The antibody Fv in this design covers a mixed surface on a GIY-YIG domain-containing protein from Bacillales. Helical stretches of the target present acidic and basic side chains, while the neighbouring strands contribute a hydrophobic patch and an arginine.

Target sequence: MKVRETQVIYPVNGRGGLYILIEGTQEEVYKGSADRMAIETANRNGWKGAGEASIGIPTRVGVQLYTRAYWFHEKQ

Starting design: VH: QVQLQQPGTDLVKPGASVKLSCKASGYIFTDYYIHWVKQRPGQGLEWIGNILPLNGKINQNEKFKNKATLTVDKSSSTAYMHLSSLTSEDSAVYYCAIEKMARSYWGQGTTLTVSS VL: DIVMTQSQKFMSTSVGDRVSVTCKASQNVDSSVAWYQQKPGQSPKALIYSASYRTSGVPDRFTGSGSGTDFTLTISDVQSEDLTEYFCEQDKDDTDTFGGGTKLEIK

All structures here are computed, and each effect reflects a model's rating of the interface rather than a measurement. Residues are numbered sequentially along each chain, not by an antibody scheme. Each variant is made from the best design so far.

## Heavy-chain position 54

What does heavy-chain L54H do to a CDR-H2 site where leucine rests against target Tyr30?

Predicted affinity rises, and this becomes the best design so far. The histidine keeps the contact, and elsewhere heavy-chain Tyr32 gains a hydrogen bond to target Arg68. A flat, polar ring may suit the target's tyrosine better, though the benefit could also come from that new bond.

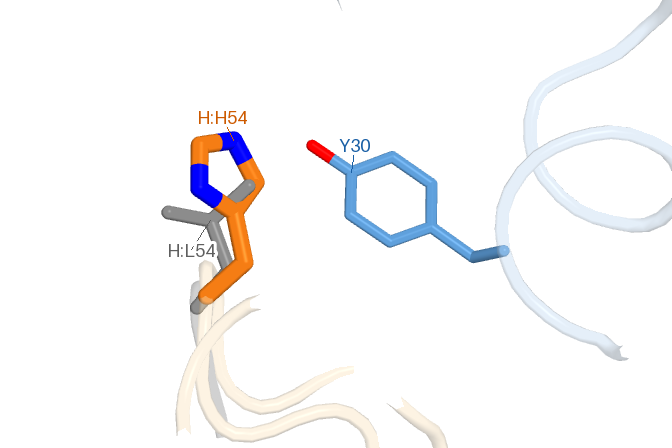
Heavy-chain L54H beside target Tyr30, with the old side chain in gray, the new one in orange and the target in blue. Only one of the repeated predictions is pictured each time, with dashes for its possible hydrogen bonds; the discussion ignores those that don't recur across predictions.

## Two salt bridges and a threonine

Heavy-chain Thr30 grazes target Tyr30, while heavy-chain Glu99 and light-chain Asp96 form salt bridges with target Arg36 and Lys31, respectively. How does heavy-chain T30E+E99H fare with light-chain D96E?

The result is a large predicted loss, and the antibody can no longer be placed reliably. Removing the negative charge beside target Arg36 is a plausible cause, but the three mutations cannot be separated.

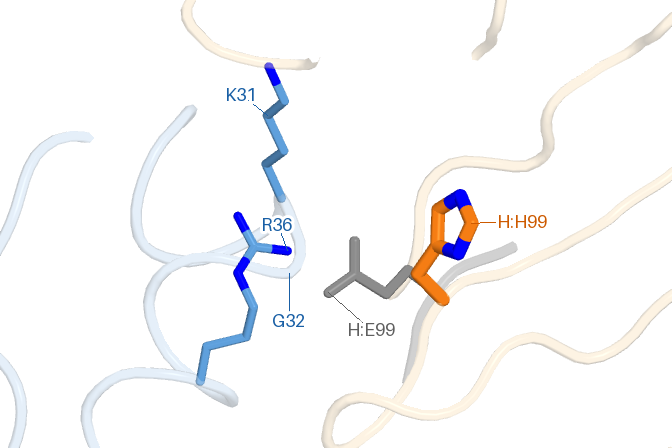
Heavy-chain E99H with target Lys31, Gly32 and Arg36.

## An alanine in CDR-H3

Heavy-chain Ala102 lightly touches target Asp35, Arg36 and Ile39. What happens when A102L enlarges it?

Predicted affinity falls sharply. No dependable structure emerges, but the alanine may occupy a space too tight for a branched leucine.

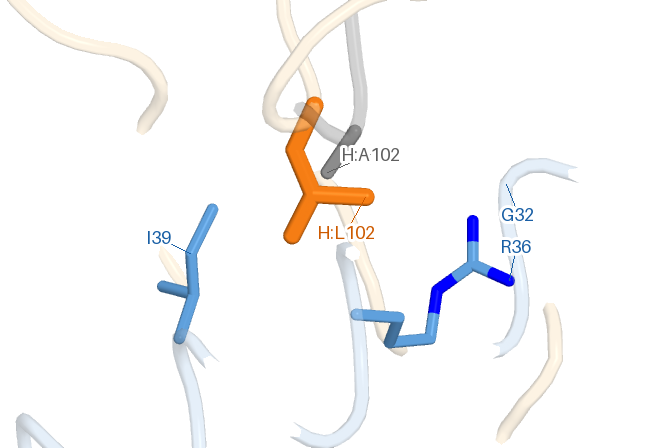
Heavy-chain A102L with target Gly32, Arg36 and Ile39.

## From ring to amide

Heavy-chain Tyr32 hydrogen-bonds to target Arg68. What is the effect of Y32Q?

The variant is a far poorer predicted binder, with an uncertain binding mode. Glutamine can also form hydrogen bonds, so the tyrosine's reach and rigid ring probably matter beyond its polarity.

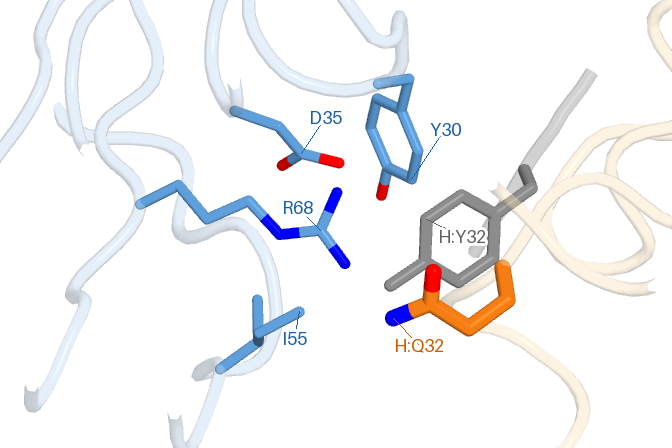
Heavy-chain Y32Q with target Tyr30, Asp35, Ile55 and Arg68.

## The CDR-H3 methionine

Heavy-chain Met101 nestles among target Asp35, Ile39, Ile55, Tyr70 and Phe72, and its backbone hydrogen-bonds to that aspartate. What does M101P do?

It brings a large predicted loss and leaves the complex unresolved. Proline has no backbone NH to donate, restricts loop shape and lacks methionine's reach into a hydrophobic patch. Any of these could contribute.

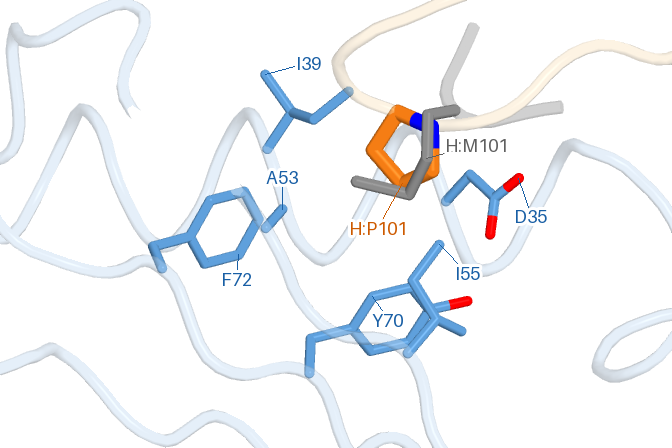
Heavy-chain M101P with target Asp35, Ile39, Ile55, Tyr70 and Phe72.

## Mutations in three loops

Heavy-chain Tyr33 lies against target Glu27, Tyr30 and Lys31 and hydrogen-bonds to the glutamate, which heavy-chain Asn59 just brushes. Light-chain Tyr53 leans on target Glu40. What follows from heavy-chain Y33V+N59D with light-chain Y53W?

Predicted affinity falls steeply, and the model settles on no clear arrangement. Valine cannot reproduce the tyrosine's contacts, and the new aspartate may repel target Glu27, but no single mutation can be blamed.

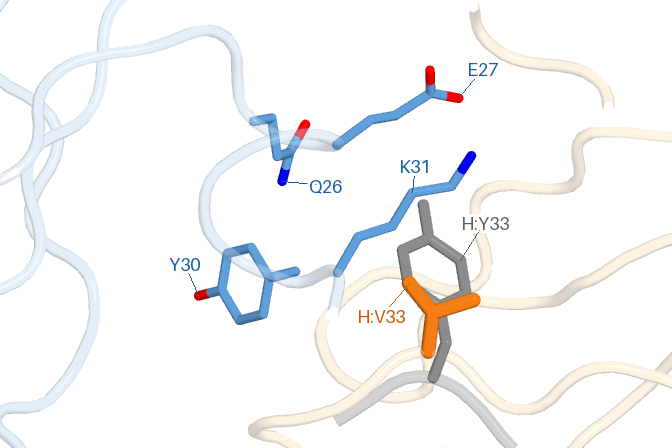
Heavy-chain Y33V with target Gln26, Glu27, Tyr30 and Lys31.

## A serine between two charges

Light-chain Ser50 makes glancing contact with target Arg36 and Glu40. How does S50E fare between them?

It is a much poorer predicted binder, with no trustworthy placement. Although glutamate could pair with the arginine, repulsion from target Glu40 or simple crowding may outweigh that attraction.

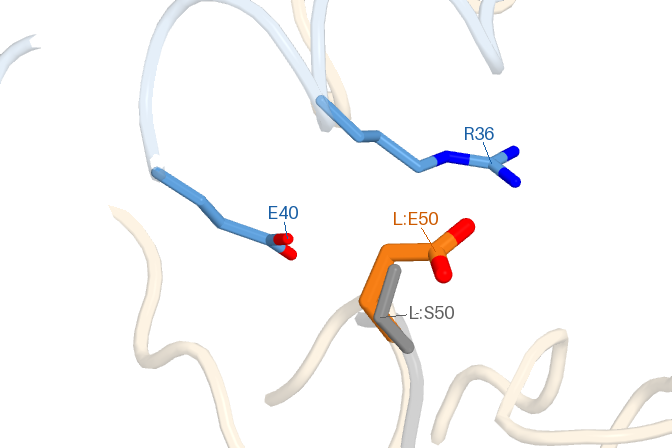
Light-chain S50E laid onto the earlier design's pose, with target Arg36 and Glu40.

## Three aspartates

Heavy-chain Tyr32 bonds to target Arg68, heavy-chain Glu99 pairs with target Arg36, and heavy-chain Ala102 skims target Asp35, Arg36 and Ile39. What if Y32D+E99D+A102D makes them all aspartate?

The predicted loss is large, and the new contacts cannot be read with confidence. This fits the earlier single mutations at heavy-chain positions 32 and 102, but says little about shortening the glutamate alone.

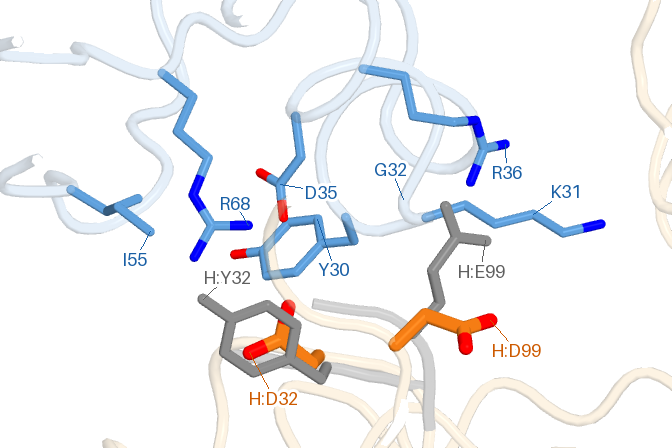
Heavy-chain Y32D+E99D with target residues including Asp35, Arg36 and Arg68.

## A light-chain hydroxyl

Light-chain Tyr53 rests on target Glu40. Does removing its hydroxyl with Y53F matter?

Predicted affinity is essentially unchanged, so the best design so far keeps tyrosine and still carries only heavy-chain L54H. Phenylalanine makes the same contact, suggesting that the hydroxyl adds little.

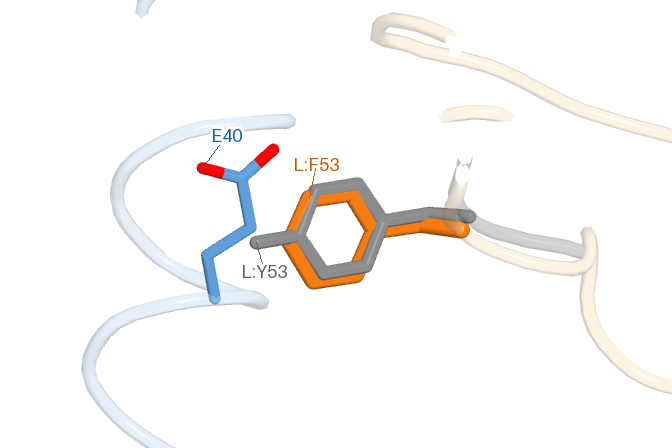
Light-chain Y53F beside target Glu40.

## Heavy-chain position 52

Heavy-chain Leu52 sits against target Gln26 and Tyr30. What does L52E change?

Predicted affinity falls a long way, and the binding geometry becomes uncertain. A charged group is costly to strip of water, which may make it a poor substitute for leucine here, especially with target Glu27 nearby.

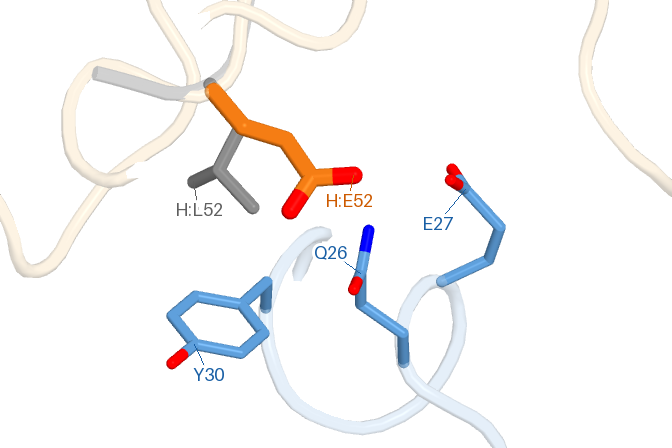
Heavy-chain L52E laid onto the earlier design's pose, with target Gln26, Glu27 and Tyr30.

## Three charges made neutral

Heavy-chain Lys100 grazes target Asp35 and Ile55. Light-chain Asp94 lies against the like-charged target Glu27 and makes a backbone hydrogen bond to target Lys31, which also forms a salt bridge with light-chain Asp96. What comes of heavy-chain K100I with light-chain D94S+D96N?

This is a better predicted binder, and all three mutations carry forward. Light-chain Ser94 keeps both contacts without the charge, light-chain Asn96 hydrogen-bonds to target Lys31, and heavy-chain Ile100 only brushes target Asp35. Heavy-chain Tyr33 adds a hydrogen bond to target Gln26 and a backbone-to-backbone one with target Tyr30. Heavy-chain His35 now meets target Lys31, while heavy-chain Lys57 loses its salt bridge to target Glu27.

Relief of repulsion at light-chain position 94 is an appealing explanation, though no variant isolates it.

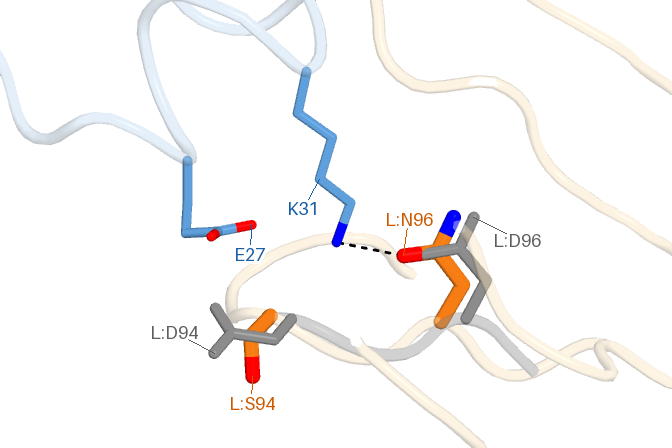
Light-chain D94S+D96N with target Glu27 and Lys31.

## Around target Arg36

Heavy-chain Glu99 and light-chain Asp91 both form salt bridges with target Arg36, while heavy-chain Tyr33 engages target Gln26, Glu27, Tyr30 and Lys31. How does heavy-chain Y33N+E99M with light-chain D91Y compare?

It is a far poorer predicted binder than the best design so far and has no well-defined pose. The arginine loses both acidic partners as a broad aromatic contact disappears, and either change could be responsible.

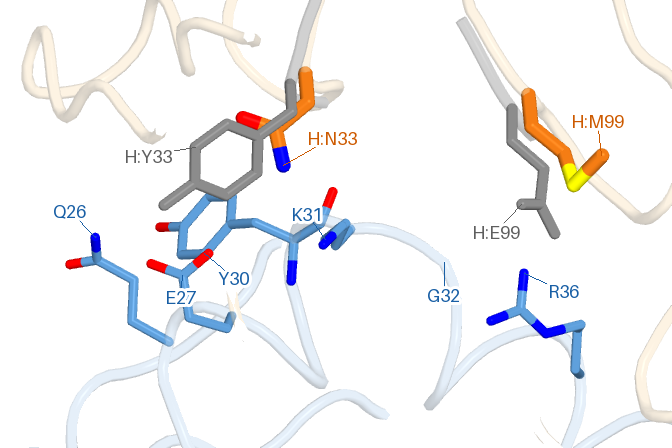
Heavy-chain Y33N+E99M laid onto the earlier design's pose, with target Glu27, Tyr30, Lys31 and Arg36.

## Three acidic positions

Heavy-chain Asp31 and Glu99 pair with target Arg68 and Arg36, respectively, and light-chain Asp93 makes a backbone hydrogen bond to target Lys31. What does heavy-chain D31M+E99W do alongside light-chain D93E?

A large predicted loss follows, without a reliable complex to inspect. Bulky tryptophan in place of a salt-bridging glutamate is one suspect, although the other mutations may contribute.

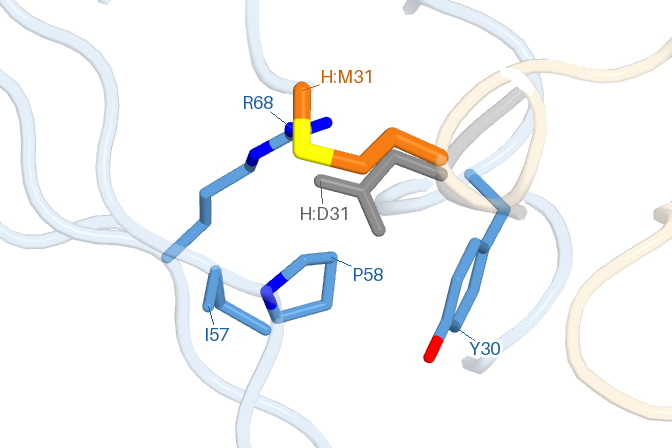
Heavy-chain D31M laid onto the earlier design's pose, with target Tyr30, Ile57, Pro58 and Arg68.

## Heavy-chain position 31 alone

What happens when heavy-chain D31N neutralizes the aspartate paired with target Arg68?

Predicted affinity holds about level, and the aspartate stays. Asparagine gives up the salt bridge and only skims target Tyr30, Ile57, Pro58 and Arg68. That bridge apparently contributes little, perhaps because water competes for both charges.

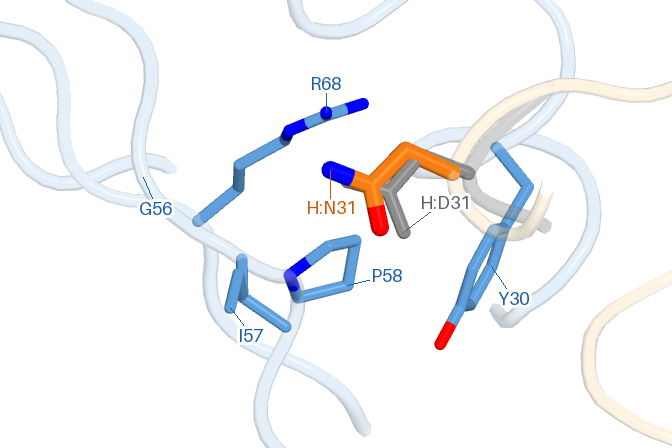
Heavy-chain D31N with target Tyr30, Ile57, Pro58 and Arg68.

## Three tyrosines

Heavy-chain Tyr32 touches and hydrogen-bonds to target Arg68, heavy-chain Tyr33 spans target Gln26, Glu27, Tyr30 and Lys31, and light-chain Tyr53 meets target Glu40. What results from heavy-chain Y32S+Y33N with light-chain Y53I?

Predicted affinity falls sharply. Heavy-chain Ser32 makes no lasting contact and heavy-chain Asn33 scarcely reaches target Tyr30 and Lys31, while light-chain Ile53 still meets target Glu40. Heavy-chain His35 loses target Lys31, and heavy-chain Leu52 and Asn55 lose target Gln26.

New hydrogen bonds, from heavy-chain His54 to target Tyr30 and a backbone one from light-chain Asp91 to target Lys31, do not compensate. The missing heavy-chain rings seem the likeliest cause, though all three mutations come together.

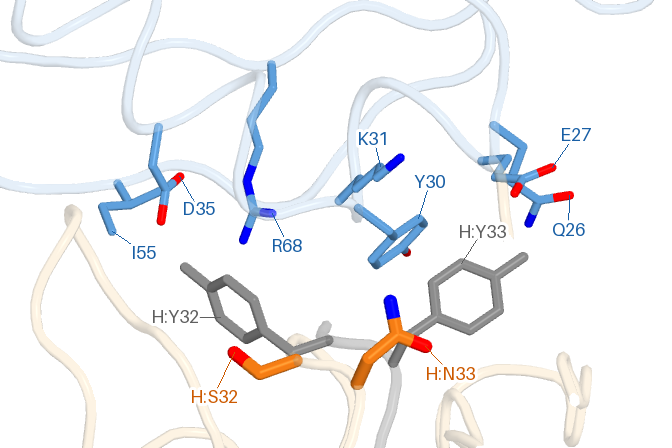
Heavy-chain Y32S+Y33N with target residues including Glu27, Tyr30, Lys31 and Arg68.

## From amide to acid

Heavy-chain Asn55 hydrogen-bonds to target Gln26. What does the similarly shaped but charged side chain of N55D do?

It gives a predicted gain and is kept. The hydrogen bond survives, heavy-chain Lys57 regains its salt bridge to target Glu27, and light-chain Tyr49 adds a hydrogen bond to target Glu40. Heavy-chain Tyr33 loses its bond to target Gln26. The aspartate may help orient the nearby lysine, though the contacts do not establish this.

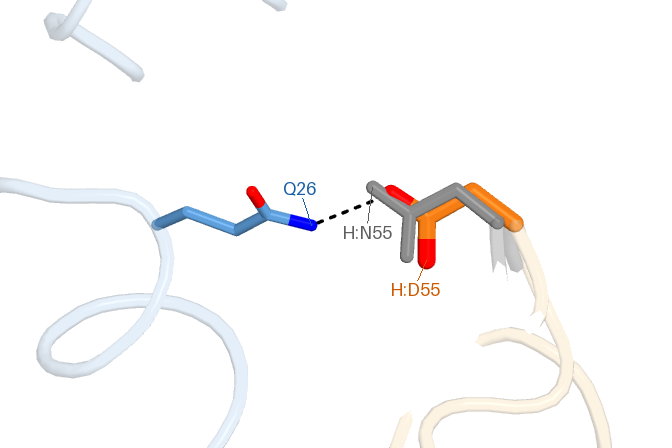
Heavy-chain N55D beside target Gln26.

## The resulting design

The best design overall combines heavy-chain L54H+N55D+K100I with light-chain D94S+D96N. It is a far better predicted binder than the start, with a confidently modelled interface.

Final design: VH: QVQLQQPGTDLVKPGASVKLSCKASGYIFTDYYIHWVKQRPGQGLEWIGNILPHDGKINQNEKFKNKATLTVDKSSSTAYMHLSSLTSEDSAVYYCAIEIMARSYWGQGTTLTVSS VL: DIVMTQSQKFMSTSVGDRVSVTCKASQNVDSSVAWYQQKPGQSPKALIYSASYRTSGVPDRFTGSGSGTDFTLTISDVQSEDLTEYFCEQDKDSTNTFGGGTKLEIK

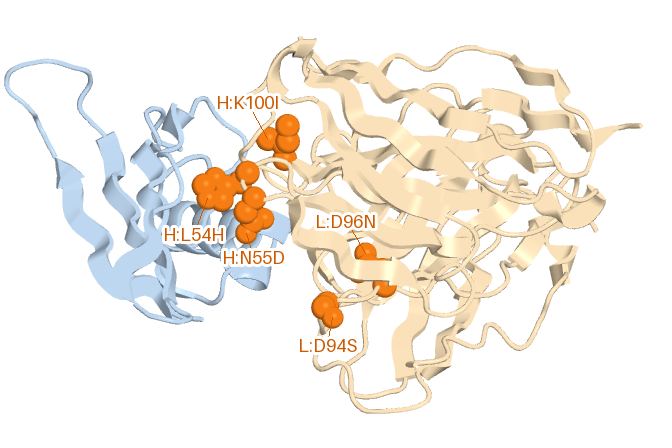
The whole final complex, with the target in pale blue, the binder in pale orange and side chains that differ from the start as orange spheres.

## What this target wants

The predictions favor a long hydrophobic side chain, heavy-chain Met101, in the patch formed by target Ile39, Ile55, Tyr70 and Phe72, with small heavy-chain Ala102 beside it. They also favor heavy-chain Tyr32 at target Arg68, and heavy-chain Tyr33, Leu52 and His54 around target Tyr30.

Charge preferences are local. The best design holds target Arg36 with acidic heavy-chain Glu99 and light-chain Asp91, and offers neutral, polar light-chain Ser94 and Asn96 to target Glu27 and Lys31. Evidence for these positions, as for heavy-chain Tyr33, comes only from combined mutations. Heavy-chain Asp55 suits target Gln26, with heavy-chain Lys57 pairing with target Glu27.

The charge of heavy-chain Asp31 and the hydroxyl of light-chain Tyr53 appear dispensable. The predictions argue against shrinking the heavy-chain interface tyrosines, putting proline at heavy-chain 101, adding bulk at heavy-chain 102, or placing glutamate at heavy-chain 52 or light-chain 50, close to the target's own acids.